# Substitutions in a minibinder against a corrinoid adenosyltransferase

The binder covers a surface of helices and loops on a corrinoid adenosyltransferase from the Parcubacteria group. The helices present several arginines among acidic, small polar and hydrophobic side chains. One loop adds a run of proline, leucine, lysine, serine and phenylalanine, and a tyrosine near the end of the chain completes the site.

Target sequence: MNTKFFTGQGDAGESSVGPKKLSKSDPLIDLLGGVDELNSWIGFSKTEAQKRIADEEIDAAAILKNVQESLFIIQAELAALGFGEIPGKPSGPKIREAQTKELERTIETIDAKLPPLKSFVIPGGSELGARLDIARTAARKVERRAKKYGDEKGLPLALLQYLNRLSSLLFALARYANYVQGVPEENPSYK

The binder is a 65-residue miniprotein that meets this surface with its first two helices and the loop between them.

Starting binder sequence: MGPFLTPEEMADELEYMIYAHKDAMSEEFQEGFREHFAALGYTPEQIDEIMAELKRRYDEIRAAS

Predicted complex (target, then binder):
Amino acid sequence: MNTKFFTGQGDAGESSVGPKKLSKSDPLIDLLGGVDELNSWIGFSKTEAQKRIADEEIDAAAILKNVQESLFIIQAELAALGFGEIPGKPSGPKIREAQTKELERTIETIDAKLPPLKSFVIPGGSELGARLDIARTAARKVERRAKKYGDEKGLPLALLQYLNRLSSLLFALARYANYVQGVPEENPSYK
Amino acid sequence: MGPFLTPEEMADELEYMIYAHKDAMSEEFQEGFREHFAALGYTPEQIDEIMAELKRRYDEIRAAS
């Protein structure tokens, strides 16, 4: 008797990322896929940001490139936590507090250049602003998935904090993109 | 109407805006949020609880900055 087939619910859609196998429906696999999707939307935003003058006070393309590098570190750290370290290899990269501090500093710099926020903002506006708003919503989804995973399995605080700050950064950049392009913010009217 | 978020759940969903703006929770900002929640069907009592939790979250953010 093959007991492996007898317990079949656990075997469907497995993928192998490291020393351990996990189901494709596993929350960690879903989280990793979400980070990959987020990184793709940030790249989509960066291609538009690269059309702007780099010294317009805020270099959005450079900021987004640094975020993409941090998301690769986060993916590696998540994989190691869920699938185990590779035997005989040094520990992989980990997101550090310094990377979150850079996001915070960048948010403060951007906020200082913007008019007061009066209410909810209708997403969109300029092409860059619209792309950043999509990336922001993807970041919020990743943050929710990471919090849920972390509540059950544990995640490093620095990792969760980075993901939390990232959605704020993308919100600030979207506002900035619209501001420097003269696109007024629109508030919902419910009419 | 769908399920309403608790004050803590709502604060989790909106922290990105509150963090991104140092003057979040101004009178004008709070009025905008109250109008939004009223449009979604929250009762005045529920809105008061949500706004209190958002203010608490904001104060924690500013104290840590």

The structures and the effects on binding described here are a prediction model's presumably sensible estimates, and none has been measured. Each step makes one substitution in the parent sequence, meaning the best design up to that point, and is judged against it. Residues numbered above 100 belong to the target, and the others mentioned belong to the binder.

## Step 1: H36F

H36F, in the binder's second helix, is predicted to be harmful. His36 rests against the target's Phe120 and Tyr190 and forms a hydrogen bond with Tyr190. Phenylalanine keeps both neighbours, but its ring has no polar atom to make the bond. The position seems to benefit from a ring that can do both jobs, and His36 stays.

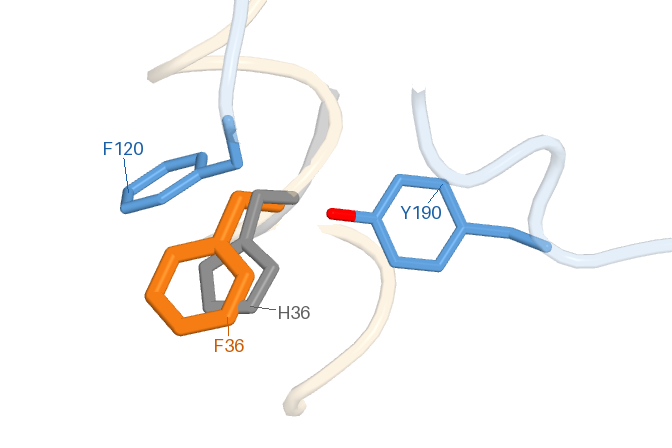
H36F beside the target's Phe120 and Tyr190, with the old side chain in gray, the new one in orange and target residues in blue. In every panel, a dashed line is a polar contact in that particular model; the discussion ignores those that don't recur across predictions.

## Step 2: E15A

With E15A in the first helix, the design scores far below the parent sequence. Glu15 only grazes the target's Asn164, Arg165 and Ser168, and alanine makes no lasting contact. Such light contacts do not explain so large a drop, though a negative charge may be valuable near this arginine-rich surface even without close packing.

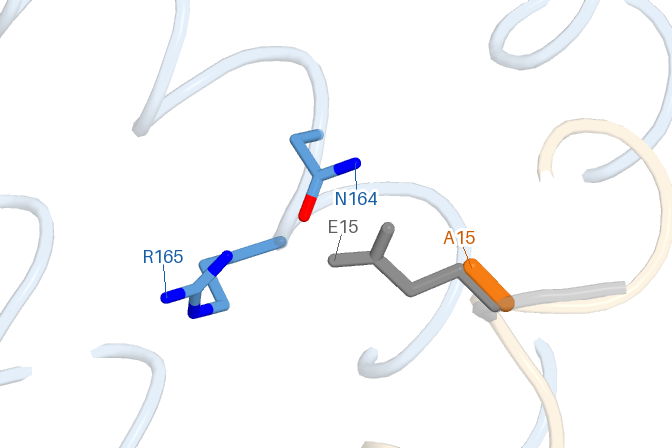
E15A with the target's Asn164 and Arg165.

## Step 3: D12N

D12N is predicted to be harmless, but it brings no gain and is not carried forward. Asp12, in the first helix, hydrogen-bonds to the target's Arg140 through its backbone, and asparagine does the same. A backbone bond does not require a particular side chain, which may be why this charge can go.

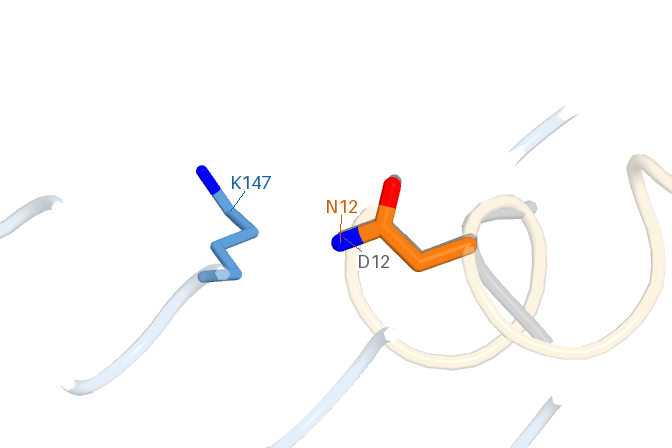
D12N with the target's Lys147.

## Step 4: Y16M

Y16M scores below the parent sequence. From the first helix, Tyr16 lies against the target's Arg136, Arg140, Ser167 and Phe171, hydrogen-bonds to Arg136 and makes a backbone bond to Ser168. Methionine keeps these neighbours and the backbone bond but loses the bond to Arg136.

Nearby, the binder's Ala20 loses Phe171, His21 trades its Pro116 contact and its bond to the Leu117 backbone for interactions with Arg175, and Glu28 gains a salt bridge to Lys118. A broad, rigid ring may seat this part of the binder better than a flexible chain does.

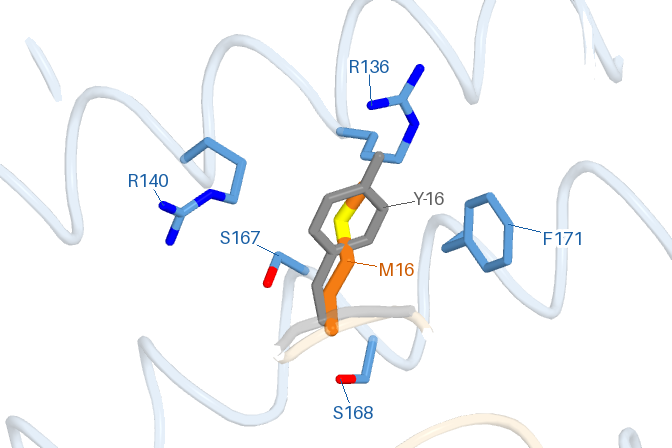
Y16M among the target's Arg136, Arg140, Ser167, Ser168 and Phe171.

## Step 5: E13Y

E13Y is predicted to be severely damaging. Glu13, in the first helix, forms salt bridges with the target's Arg140 and Arg144. The tyrosine variant cannot be placed reliably, so its contacts are unknown. The likely cause is that a bulky, neutral ring cannot replace a carboxylate paired with these arginines.

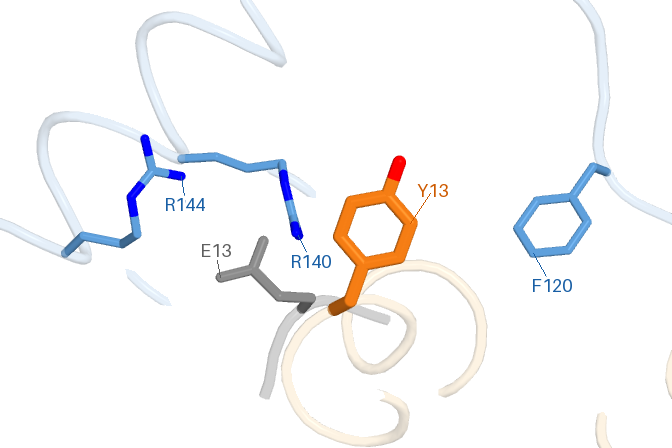
E13Y with the target's Phe120, Arg140 and Arg144.

## Step 6: F33L

In the second helix, F33L is predicted to be tolerated, scoring about level with the parent sequence. Both side chains touch the target's Phe120, although the variant loses the hydrogen bond from the binder's Tyr16 to Arg136. Hydrophobic contact appears to be enough here, with or without a ring. Since nothing is gained, Phe33 stays.

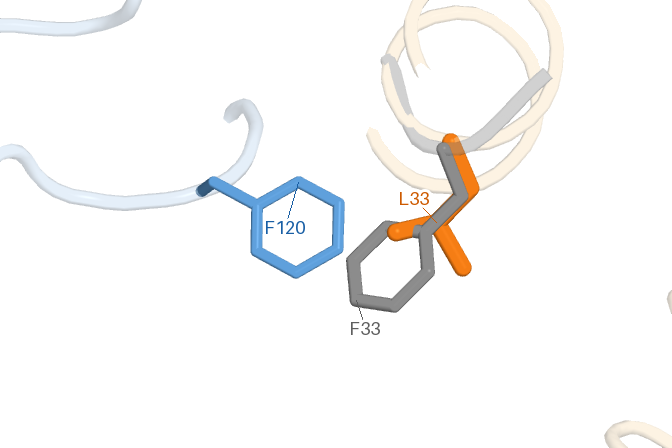
F33L next to the target's Phe120.

## Step 7: Y19F

Removing a hydroxyl from the first helix with Y19F is predicted to be harmful. Tyr19 hydrogen-bonds to the target's Glu104 and Arg165, and lies against both as well as Ile107 and Ser168. Phenylalanine makes neither bond and touches only Asn164 and Arg165. Among other shifts, the binder's Glu15 comes near the similarly charged Glu143 of the target. The hydroxyl probably helps hold the ring in place, so its loss costs packing too.

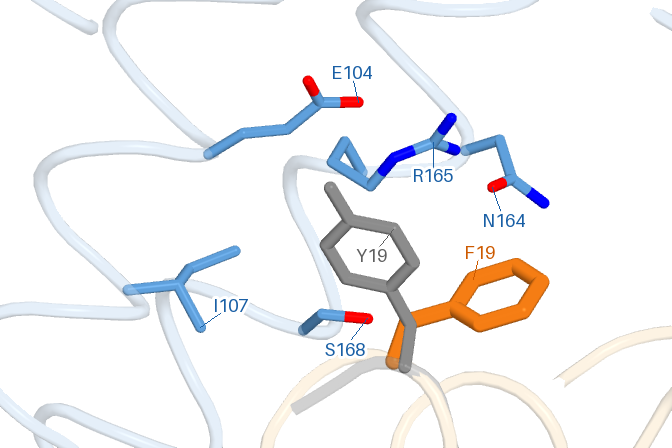
Y19F with the target's Glu104, Ile107, Asn164, Arg165 and Ser168.

## Step 8: H21D

H21D, in the loop between the binder's helices, is predicted to be helpful and becomes part of the parent sequence. His21 hydrogen-bonds to the target's Asp111 and to the backbone of Leu117, and touches Pro116 and Leu117. Aspartate keeps the interactions with Leu117 but gives up the others, and it puts a negative charge near Asp111.

Taken alone, that looks unfavorable. However, the binder's Met17 now reaches Leu117, Lys22 settles against Asp111 and Asp23 meets Pro116, while Ala20 loses Ser168. The shorter side chain may let the loop fit more closely, though the contacts give no firm explanation.

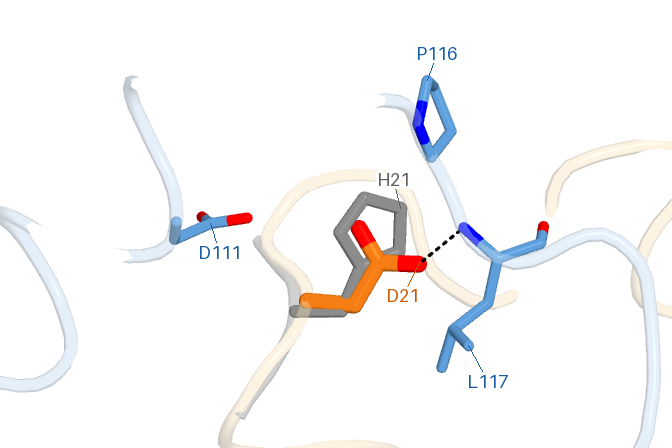
H21D with the target's Asp111, Pro116 and Leu117.

## Step 9: M17L

M17L scores far below the new parent sequence. Met17 extends from the first helix into a hydrophobic cluster formed by the target's Leu117, Phe120 and Phe171. Leucine no longer reaches Phe120. The binder's Tyr19 also loses Ile107 and Ser168, and Gly32 loses a backbone bond to Ser119, while new contacts from Glu15 and Tyr16 do not make up the difference. Both side chains are hydrophobic, so the shorter, branched shape of leucine is the probable problem.

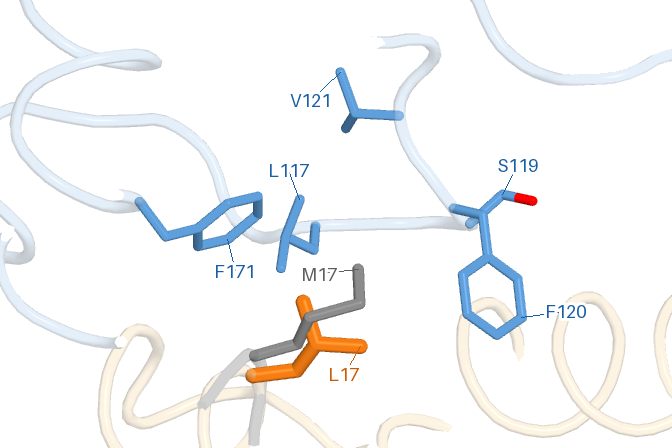
M17L among the target's Leu117, Ser119, Phe120, Val121 and Phe171.

## Step 10: D23V

The loop substitution D23V is predicted to be very harmful. Valine touches the target's Pro116 just as Asp23 does, and the only loss is the backbone bond from the binder's Gly32 to Ser119. The contacts leave the size of the effect unexplained. One possibility is that valine, which branches close to the backbone, disfavors a loop shape that aspartate adopts easily.

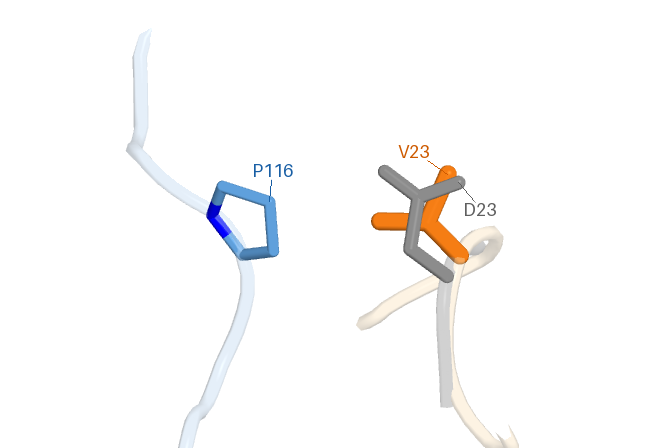
D23V beside the target's Pro116.

## Step 11: M17F

M17F is predicted to be strongly damaging. Phenylalanine keeps the target's Phe120 and Phe171 but loses Leu117, and the bond from the binder's Gly32 to Ser119 disappears again. Tyr16 gains contact with Ser168 and Tyr19 a bond to Glu104, without rescuing the design. Together with M17L, this suggests that the cluster suits a slender, flexible chain better than a branched one or a rigid ring.

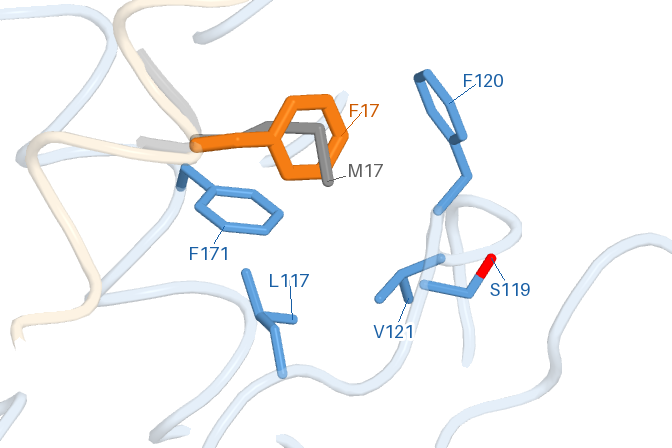
M17F among the target's Leu117, Ser119, Phe120, Val121 and Phe171.

## Step 12: F29W

With F29W in the second helix, the design scores below the parent sequence. Tryptophan touches the target's Leu117, as Phe29 does, and its extra bulk finds no new partner. Elsewhere, the binder loses the Asp12 backbone bond to Arg140, the Glu13 salt bridge to Arg144 and the Gly32 bond to Ser119. The larger ring may nudge the binder enough to disturb contacts on the other helix.

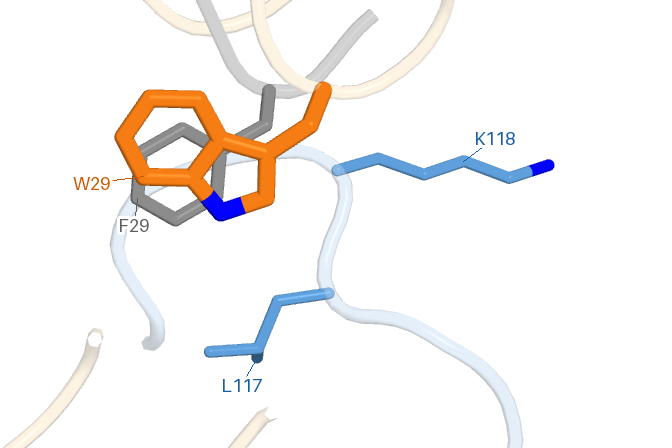
F29W with the target's Leu117 and Lys118.

## Step 13: G32S

G32S is predicted to be harmless, with no clear change either way. Gly32, in the second helix, bonds to the target's Ser119 through its backbone. Serine hydrogen-bonds to the same residue and rests against it, and the binder's Tyr19 gains a bond to Glu104. There appears to be room for a small side chain, but the added contacts bring no advantage and Gly32 is retained.

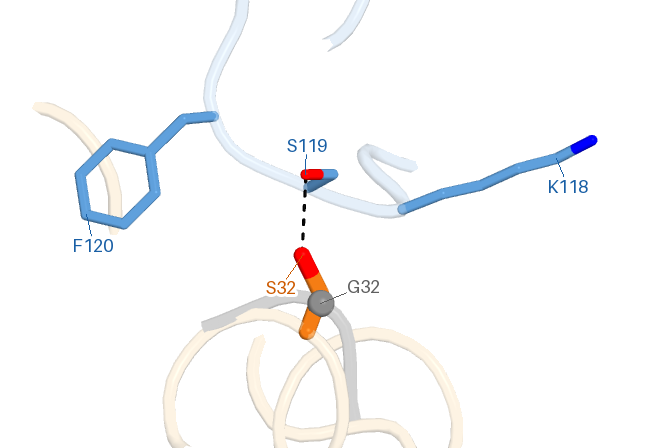
G32S with the target's Lys118, Ser119 and Phe120.

## Step 14: Y16Q

Y16Q scores far below the parent sequence. Glutamine still touches the target's Arg136 and Ser167 and keeps the backbone bond to Ser168, but it loses Phe171 and the hydrogen bond to Arg136. Farther away, the binder's Glu13 loses its bridge to Arg144 and His36 its bond to Tyr190, despite some new packing around Pro188 and Tyr190. Methionine keeps Phe171 and costs less in its own comparison, which suggests that hydrophobic bulk matters here and that the tyrosine ring supplies it best.

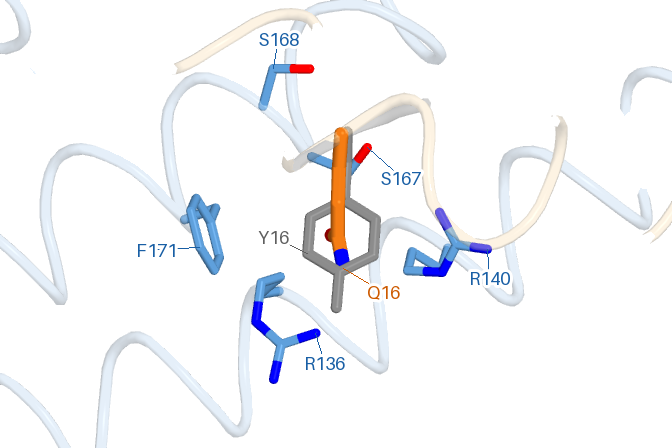
Y16Q among the target's Arg136, Arg140, Ser167, Ser168 and Phe171.

## Step 15: F29M

F29M is predicted to be advantageous, and it joins H21D in the parent sequence. Where Phe29 touches only the target's Leu117, methionine lies along Leu117, Lys118 and Ser119. The binder's Glu35 also gains contact with Tyr190. A flexible chain seems to follow this target loop better than the ring of either phenylalanine or tryptophan.

The gain comes despite the loss of the Tyr16 bond to Arg136, the Met17 contact with Leu117 and the Gly32 bond to Ser119. None of these is therefore likely to explain the earlier drops by itself.

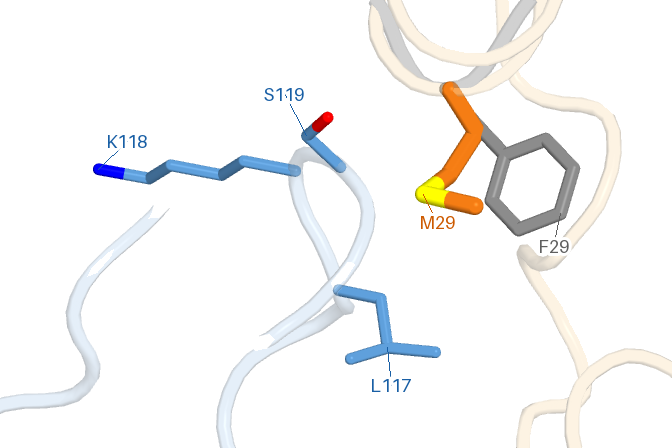
F29M with the target's Leu117, Lys118 and Ser119.

## Step 16: K22R

In the binder's loop, K22R is predicted to be tolerated but no better, so Lys22 stays. Both residues touch the target's Asp111 and bond to it through the backbone. Arginine adds a salt bridge to Asp111, while the binder's Tyr19 loses its hydrogen bond to Arg165. The gain and the loss may roughly cancel.

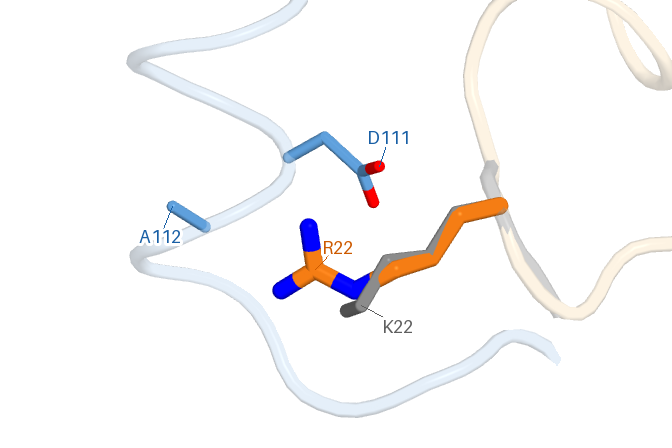
K22R with the target's Asp111 and Ala112.

## Step 17: E35K

E35K scores about the same as the parent sequence and is not kept. Glutamate and lysine both lean from the second helix onto the target's Tyr190, and no other contact changes. Indifference to a charge reversal suggests that this contact uses the hydrocarbon stretch that the two side chains share.

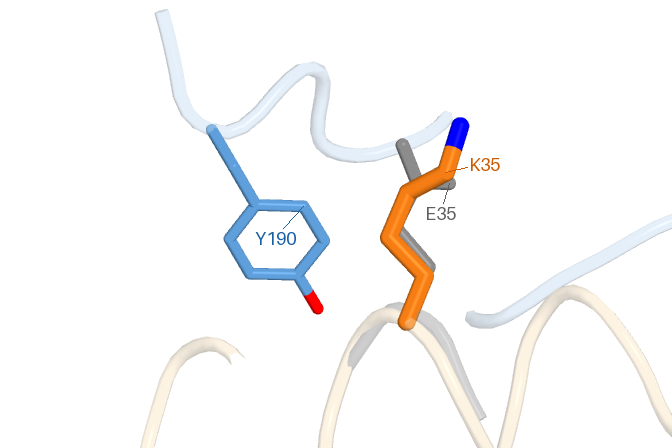
E35K beside the target's Tyr190.

## Step 18: Y19E

Y19E is predicted to be damaging. Glutamate forms a salt bridge with the target's Arg165 and a hydrogen bond with Ser168, but it gives up the tyrosine's contacts with Glu104 and Ile107. The binder's Tyr16 also loses its backbone bond to Ser168. Phenylalanine offers the ring without a polar tip and glutamate a polar tip without the ring, so the position appears to need both.

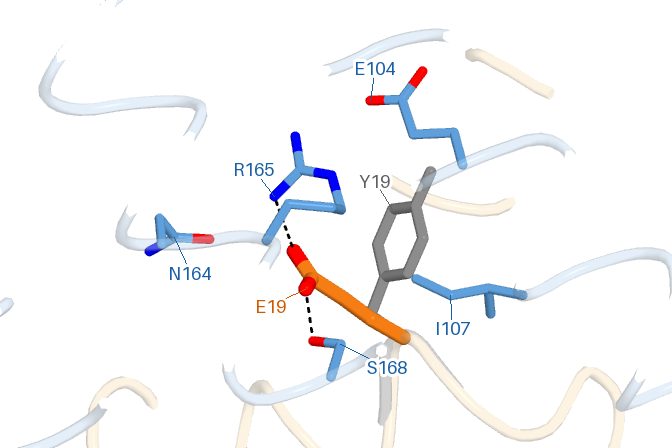
Y19E with the target's Glu104, Ile107, Asn164, Arg165 and Ser168.

## The final design: H21D and F29M

The best design carries H21D and F29M. It scores far above the starting sequence, and its interface is predicted with confidence.

Final binder sequence: MGPFLTPEEMADELEYMIYADKDAMSEEMQEGFREHFAALGYTPEQIDEIMAELKRRYDEIRAAS

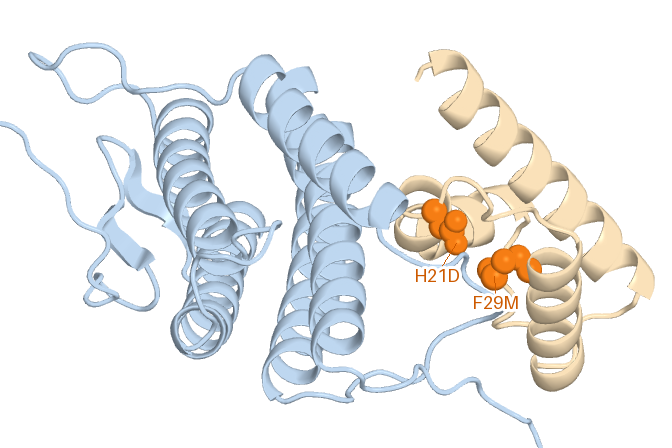
The whole final complex, with the target in pale blue, the binder in pale orange and the side chains changed by H21D and F29M as orange spheres.

## What this target wants from a binder

On the binder's first helix, the predictions favor acidic residues facing the target's arginines: Glu13 for Arg140 and Arg144, and Glu15, which forms a salt bridge with Arg165 in the final model. They also favor Tyr16 against Arg136 and Phe171, the unbranched Met17 against Phe120 and Phe171, and Tyr19 with both ring and hydroxyl among Glu104, Ile107 and Arg165.

Along the target's loop, the preferred binder residues are aspartates at 21 and 23 and a flexible methionine at 29. Position 36 does better with histidine, a ring that can hydrogen-bond to Tyr190. Binder positions 12, 22, 32, 33 and 35 each accept the one alternative tried, without benefit.

The predictions argue against replacing the glutamates at 13 and 15, stripping the ring from either interface tyrosine, removing the polar group at 19 or 36, putting leucine or phenylalanine at 17 or valine at 23, and enlarging the ring at 29. On this surface they appear to favor side chains whose shape fits, and an added hydrogen bond or salt bridge is not enough by itself to improve predicted binding.